# Designing an antibody against a Chlorobium thioesterase

Target, a thioesterase from Chlorobium: MSTEGTRFAISMEVRPEDIDLMGHVNNIVYLRWVQEAAVAHWNTLAPSEERETIVWVVRRHEIDYKRPAFSGDPLKAETWIGNATRFAFDRHTAIINVSSSRILALSRTVWCPIDRKTGRPADVSPAVRDLFSIPA

Starting Fv, with heavy (HC) and light (LC) chains each numbered sequentially: VH: EVQLVQSGAEVKKPGSSVKVSCKASGYTFTNYYMNWVRQAPGQGLEWMGEIYPGVGIIFYAQKFQGRVTITADKSTSTAYMELSSLRSEDTAVYYCAREPFDYYGKDALDYWGQGTTVTVSS VL: DIQMTQSPSSLSASVGDRVTITCRISENIYSYFAWYQQKPGKAPKLLIYAADNLEDGVPSRFSGSGSGTDFTLTISSLQPEDFATYYCQHTYKAPLTFGQGTKLEIK

This is the structural model for those sequences.
């Protein structure tokens, strides 16, 4: 049985400024999509109280590029929480070309919850962890 | 040295299931696709599906959807393919094959297991 | 599904001959394309990846060319160990289909 959280998805649109001089999506744009998926996932599921009290910071991005993306490609980002500790949450994201069914990039991002007022690591309650299907 | 070692030959009756294993060594198992390909006697190669064990993303060929289950055990670096509701036309050699996930887009099956013969007969 | 048609389906040739095998694809797959060699009783072996890149350890007499929908495998001077069946494959999108094979026999 997988210990991974429930998967959440967003669709992405390639912007003209996202295309580099070689005619495909700049590698940095993939990280923007990874962050957008994480933010959307949090804003969709987290209660307003937690959204106001917790600020998420990235400690580490790991990303593997498999295939280029081009203007007009139908893309989605699938994201989920994997292993988590008290103050470190592994978020996995797959950037997928919907028309070809192939993965374009895979990422692991370590997110750390910070209390907005104190700037110190914050606890994520068991109730919120359950909403993201994160094992206790 | 990259090696893919598959489980031994199987003789099965129609309607049963077979589960073939593929143990990987010599590389980081979670960083590569693992593919399953079969070859019926005197026939060509037929792609069945693939898994990316690092994140558990799986794709099945439509022909096998509903009958094939592809899994991986990261702790033992072993991939599995289970085919259910076996028929005589499922008699074939079943291969596992690694697909690099690299920056330059190799996108090919660079190492293959030795093959597992599955014979379906009454 | 992307259809892949190999030509010829079989071929007889002599040691030292130049041999060409083609694979025609039903849609543009860019360079997501590979060639494999298979000897009787053995697993296939990768020869060419990304249409024209020689896999490590493969003799330089093998070469690949093409892009899009037409791809070619060439053996510049056939050796006795080259008698085998050859398969093309695309890896553009699932299912990752193979050509039907070309059996190369010694004359």

All structures and binding effects here are computed predictions, not measurements.

## Round 1

Problem: HC F101 packs against target K66 and L106. What does HC F101L do?

Solution: Predicted binding is about unchanged, so the starting design remains the reference. Leucine trades target L106 for I103 and replaces HC P100 in a backbone hydrogen bond to target K66. An aromatic ring seems dispensable here.

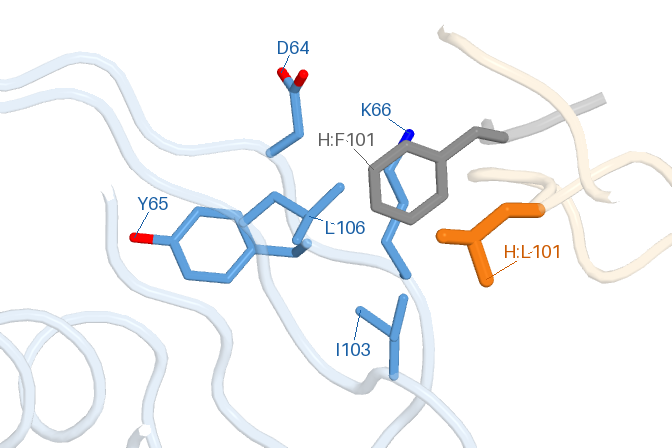
HC F101L near target K66, I103 and L106, with the old side chain gray, the new one orange and target residues blue. The close-ups each come from a single predicted structure, whose polar contacts are dashed; the discussion ignores those that don't recur across predictions.

## Round 2

Problem: LC Y32 rests against target R67, and LC L96 against target R102. How does LC Y32D/L96W fare?

Solution: The pair is predicted to impair binding and is dropped. No reliable pose emerges, so contacts cannot explain the loss.

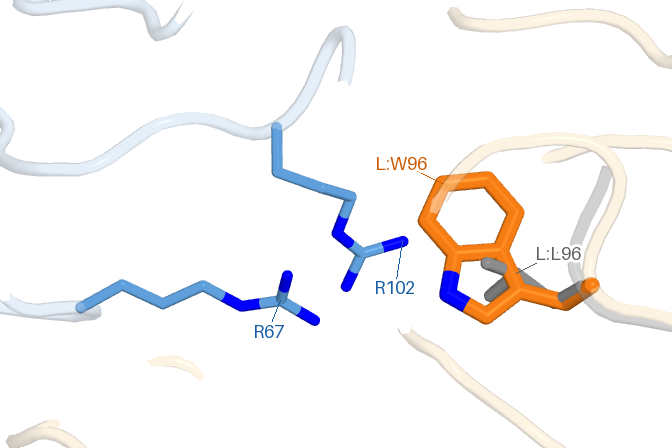
LC L96W overlaid on the reference pose, near target R67 and R102.

## Round 3

Problem: HC F101 touches target K66 and L106, while HC D107 forms salt bridges with target K66 and R67. What follows from HC F101W/D107Q?

Solution: This variant is predicted to impair binding and is discarded. Its placement is uncertain, though lost charge pairing or tryptophan's bulk could be responsible.

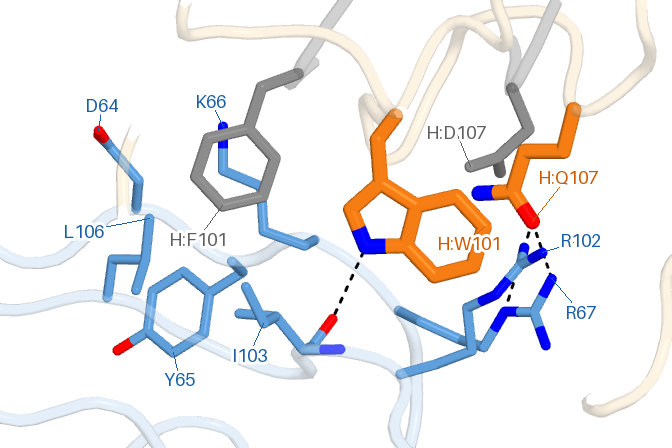
HC F101W/D107Q near target K66, R67 and L106.

## Round 4

Problem: HC Y103 grazes target Y65, and LC A94 grazes target S100 and R102. What happens with HC Y103L/LC A94V?

Solution: Together they are predicted to improve binding, giving a new reference. HC L103 packs along target Y65, K66 and R67, forming backbone hydrogen bonds with Y65 and K66. LC V94 bonds backbone to backbone with target S100 and packs against S101. These side chains may let the main chains settle closer, but their contributions cannot be separated.

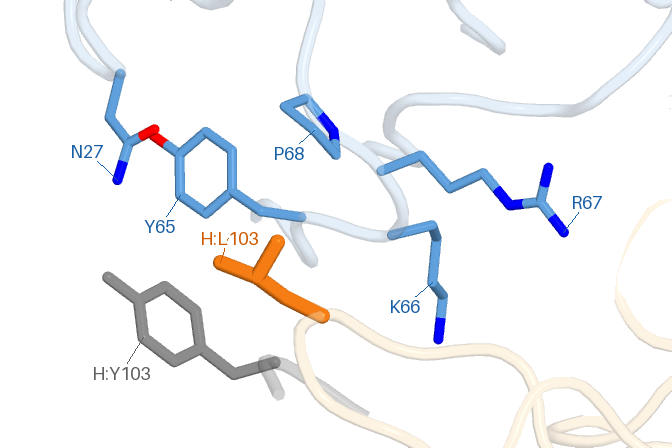
HC Y103L near target Y65, K66 and R67.

## Round 5

Problem: HC Y33 lightly touches target R102 and I103, and HC E50 forms a salt bridge with R102. What is the effect of HC Y33H/E50R?

Solution: The combination is predicted to impair binding, and the reference stands. HC H33 only brushes target I103. HC R50 hydrogen-bonds to target S100 and S101 but puts positive charge beside R102, probably a poor exchange for the salt bridge.

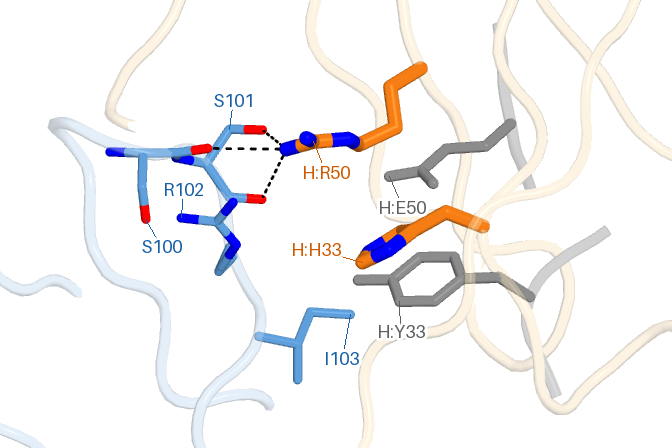
HC Y33H/E50R near target S100, S101, R102 and I103.

## Round 6

Problem: LC Y32 lies against target R67, while LC V94 contacts target S100 and S101. Where does LC Y32E/V94I lead?

Solution: It is predicted to impair binding and is set aside. LC I94 adds packing with target R102, but LC E32 hardly reaches target R67, and LC T91 and Y92 lose their backbone hydrogen bonds to it. The tyrosine may help position that arginine.

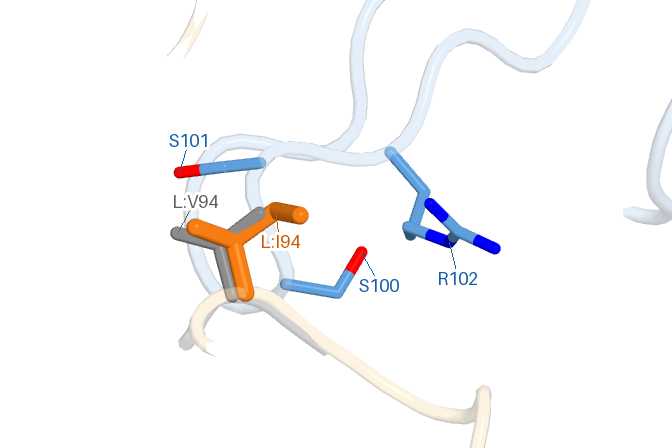
LC V94I near target S100, S101 and R102.

## Round 7

Problem: HC V55 packs against target W80 and L106, its backbone bonding to R7; LC L96 now just skims target R102. What about HC V55R/LC L96D?

Solution: These mutations are predicted to impair binding severely and are dropped. There is no dependable pose, but arginine plausibly suits neither the hydrophobic patch nor the nearby target R7.

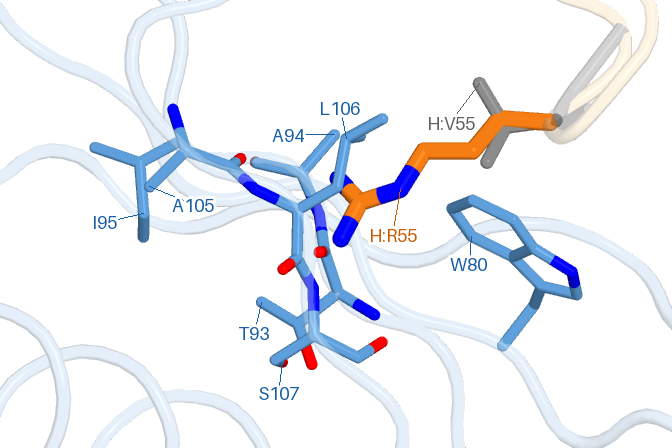
HC V55R overlaid on the reference pose, near target W80 and L106.

## Round 8

Problem: HC G56 brushes target R7, and LC Y32 packs against target R67. How does HC G56E/LC Y32G compare?

Solution: It is predicted to impair binding greatly, so the reference stays. The modelled pose is too uncertain to interpret, though glycine leaves no side chain to support target R67.

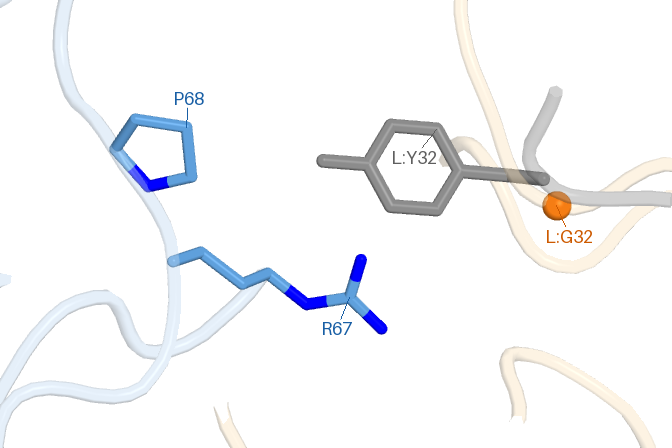
LC Y32G near target R67 and P68.

## Round 9

Problem: HC Y52 packs against target I103 and L106, while HC G56 scarcely meets target R7. What does HC Y52F/G56N change?

Solution: This pair is predicted to improve binding and becomes the reference. Both positions keep much the same contacts. Elsewhere, LC T91 and L96 engage target R102, while HC F101 loses a hydrogen bond to target K66 and HC L103 loses packing with R67. These shifts offer no clear explanation.

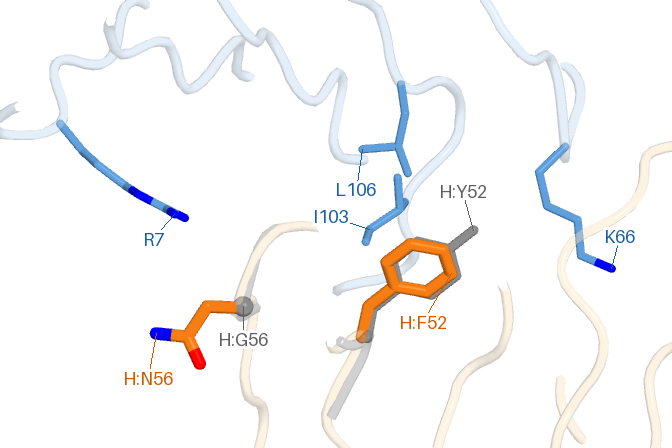
HC Y52F/G56N near target R7, I103 and L106.

## Round 10

Problem: HC F101 now touches target K66, I103 and L106, and LC Y32 still meets target R67. What results from HC F101Y/LC Y32R?

Solution: The variant is predicted to impair binding and is not kept. HC Y101 hydrogen-bonds to the target I103 backbone, but LC R32 brings like charge near target R67, which loses its bonds to LC T91 and Y92. Repulsion may outweigh any gain.

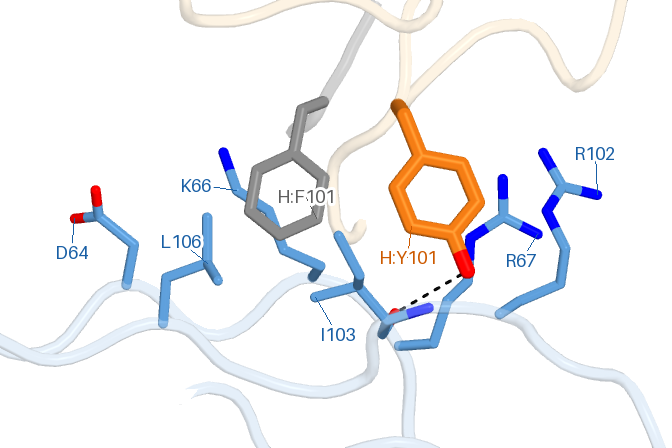
HC F101Y near target K66, R67, R102 and I103.

## Round 11

Problem: HC I57 packs against target I103, and the LC Y92 backbone bonds to target R67. What comes of HC I57V/LC Y92H?

Solution: Although both contacts survive, the pair is predicted to impair binding and is dropped. LC T91 loses its backbone bond to target R102, but the cause remains unclear.

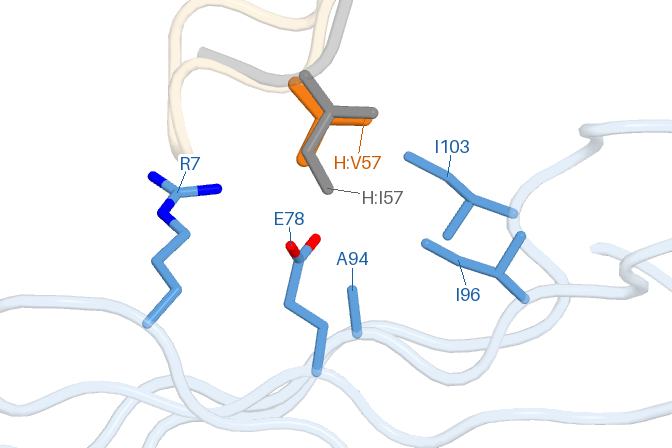
HC I57V near target I96 and I103.

## Round 12

Problem: HC D102 and L103 make backbone hydrogen bonds to target K66 and Y65, respectively. How does HC D102G/L103F perform?

Solution: It is predicted to impair binding, leaving the reference in place. HC F103 packs against target Y65, R67 and P68, but HC G102 retains little contact, and LC T91 and L96 release target R102. Removing an acid near target K66 may contribute.

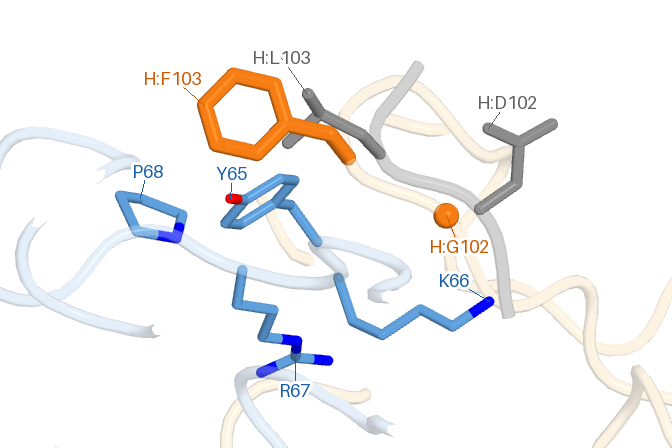
HC D102G/L103F near target Y65, K66, R67 and P68.

## Round 13

Problem: HC I57 sits against target I103, and LC Y32 against target R67. What does HC I57G/LC Y32R do?

Solution: These mutations are predicted to impair binding sharply and are discarded. Without a trustworthy pose, lost hydrophobic packing and repulsion from target R67 are only suspects.

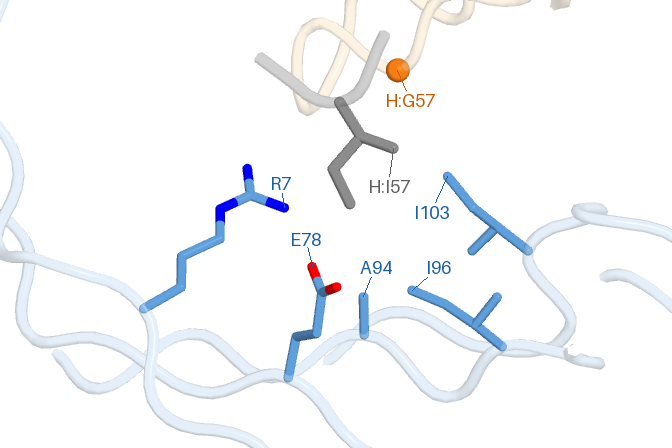
HC I57G near target I96 and I103.

## Round 14

Problem: HC F101 packs against target K66, I103 and L106. What is the effect of HC F101H?

Solution: This single mutation is predicted to improve binding and joins the reference. Histidine packs against target K66 and R67, hydrogen-bonds to the I103 backbone, and uses its own backbone to bond to K66. HC D102 gains a salt bridge with target K66, though LC T91 and L96 lose contact with R102. A compact polar ring seems to suit this polar spot better than phenylalanine or leucine.

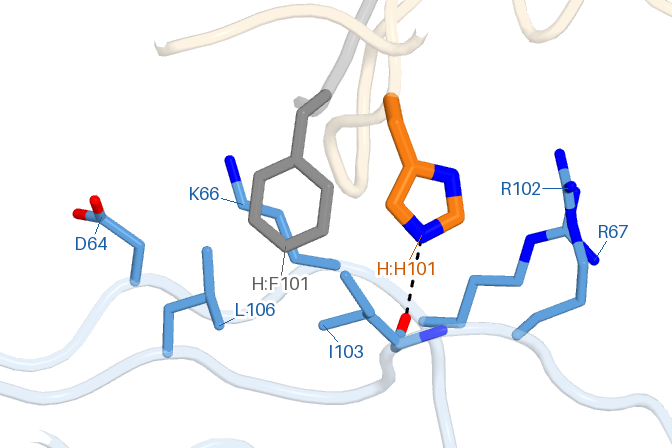
HC F101H near target K66, R67 and I103.

## Round 15

Problem: HC H101 contacts target K66, R67 and I103, while LC V94 contacts target S100 and S101. What happens with HC H101E/LC V94Q?

Solution: The pair is predicted to impair binding heavily and is dropped. HC E101 forms salt bridges with target R67 and R102, and LC Q94 keeps valine's contacts. However, histidine's hydrogen bonds vanish, along with the HC D102 salt bridge and HC Y33 packing against target I103. The new charge pairs apparently cannot compensate, though either mutation could be responsible.

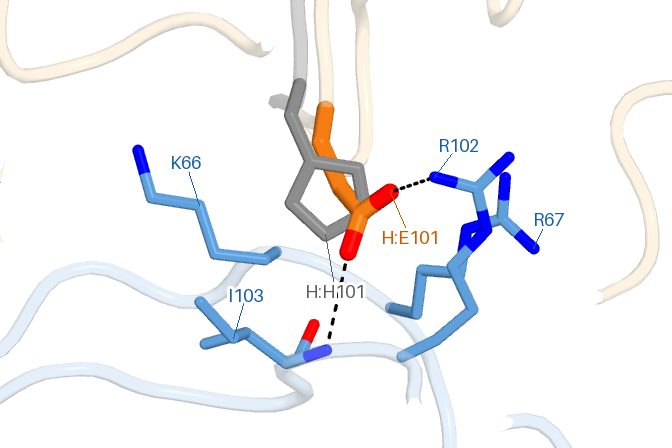
HC H101E near target K66, R67, R102 and I103.

## Round 16

Problem: HC F52 packs against target I103 and L106. What does the reversal, HC F52Y, do?

Solution: Predicted binding stays about level, so F52 is retained. Tyrosine keeps the packing and adds a hydrogen bond to target K66. Either ring seems adequate, hinting that HC G56N mattered in round 9, although it was never tested alone.

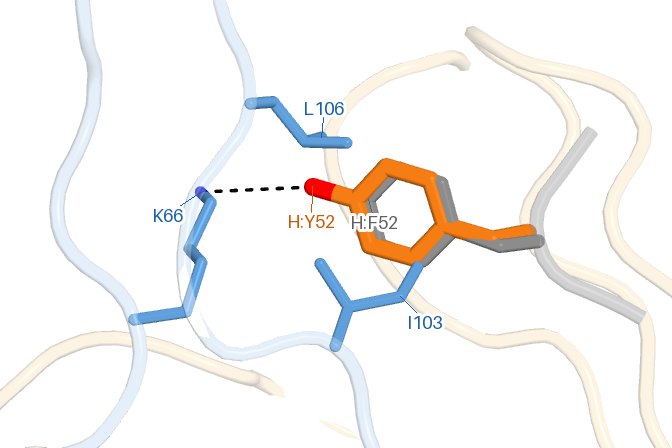
HC F52Y near target K66, I103 and L106.

## What the predictions favor

The best design carries HC Y52F/G56N/F101H/Y103L and LC A94V. It has a confidently modelled interface and is predicted to bind far better than the starting antibody.

Final sequence: VH: EVQLVQSGAEVKKPGSSVKVSCKASGYTFTNYYMNWVRQAPGQGLEWMGEIFPGVNIIFYAQKFQGRVTITADKSTSTAYMELSSLRSEDTAVYYCAREPHDLYGKDALDYWGQGTTVTVSS VL: DIQMTQSPSSLSASVGDRVTITCRISENIYSYFAWYQQKPGKAPKLLIYAADNLEDGVPSRFSGSGSGTDFTLTISSLQPEDFATYYCQHTYKVPLTFGQGTKLEIK

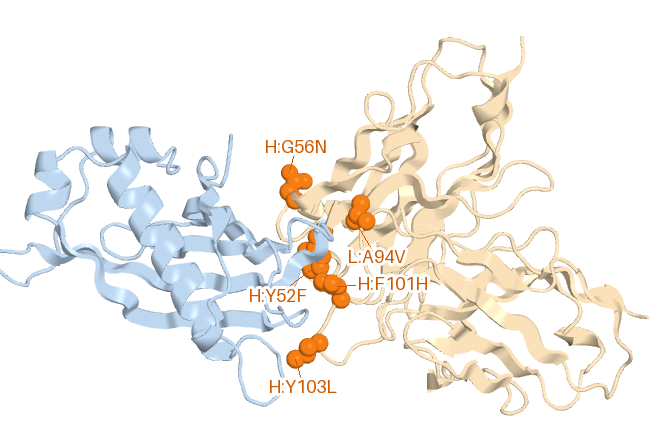
The final complex, with the target pale blue, the antibody pale orange and mutated side chains as orange spheres.

The predictions favor acids at HC E50 and E99 facing target R102, at HC D102 facing K66, and at HC D107 facing R67. Target R67 also rests against LC Y32 and bonds to the LC T91 and Y92 backbones. Hydrophobic side chains at HC Y33, F52, V55 and I57 cover the patch formed by target W80, I103 and L106.

A small polar ring is favored at HC 101, the only gain traced to one mutation. HC L103 and LC V94, introduced together, supply moderate hydrophobic bulk and backbone pairing near target K66 and S100.

The predictions argue against placing arginine beside the target's arginines, removing established acids, or stripping packing residues down to glycine. Every variant replacing LC Y32 fares worse, though each carries a second mutation. Extra salt bridges alone do not guarantee better predicted binding.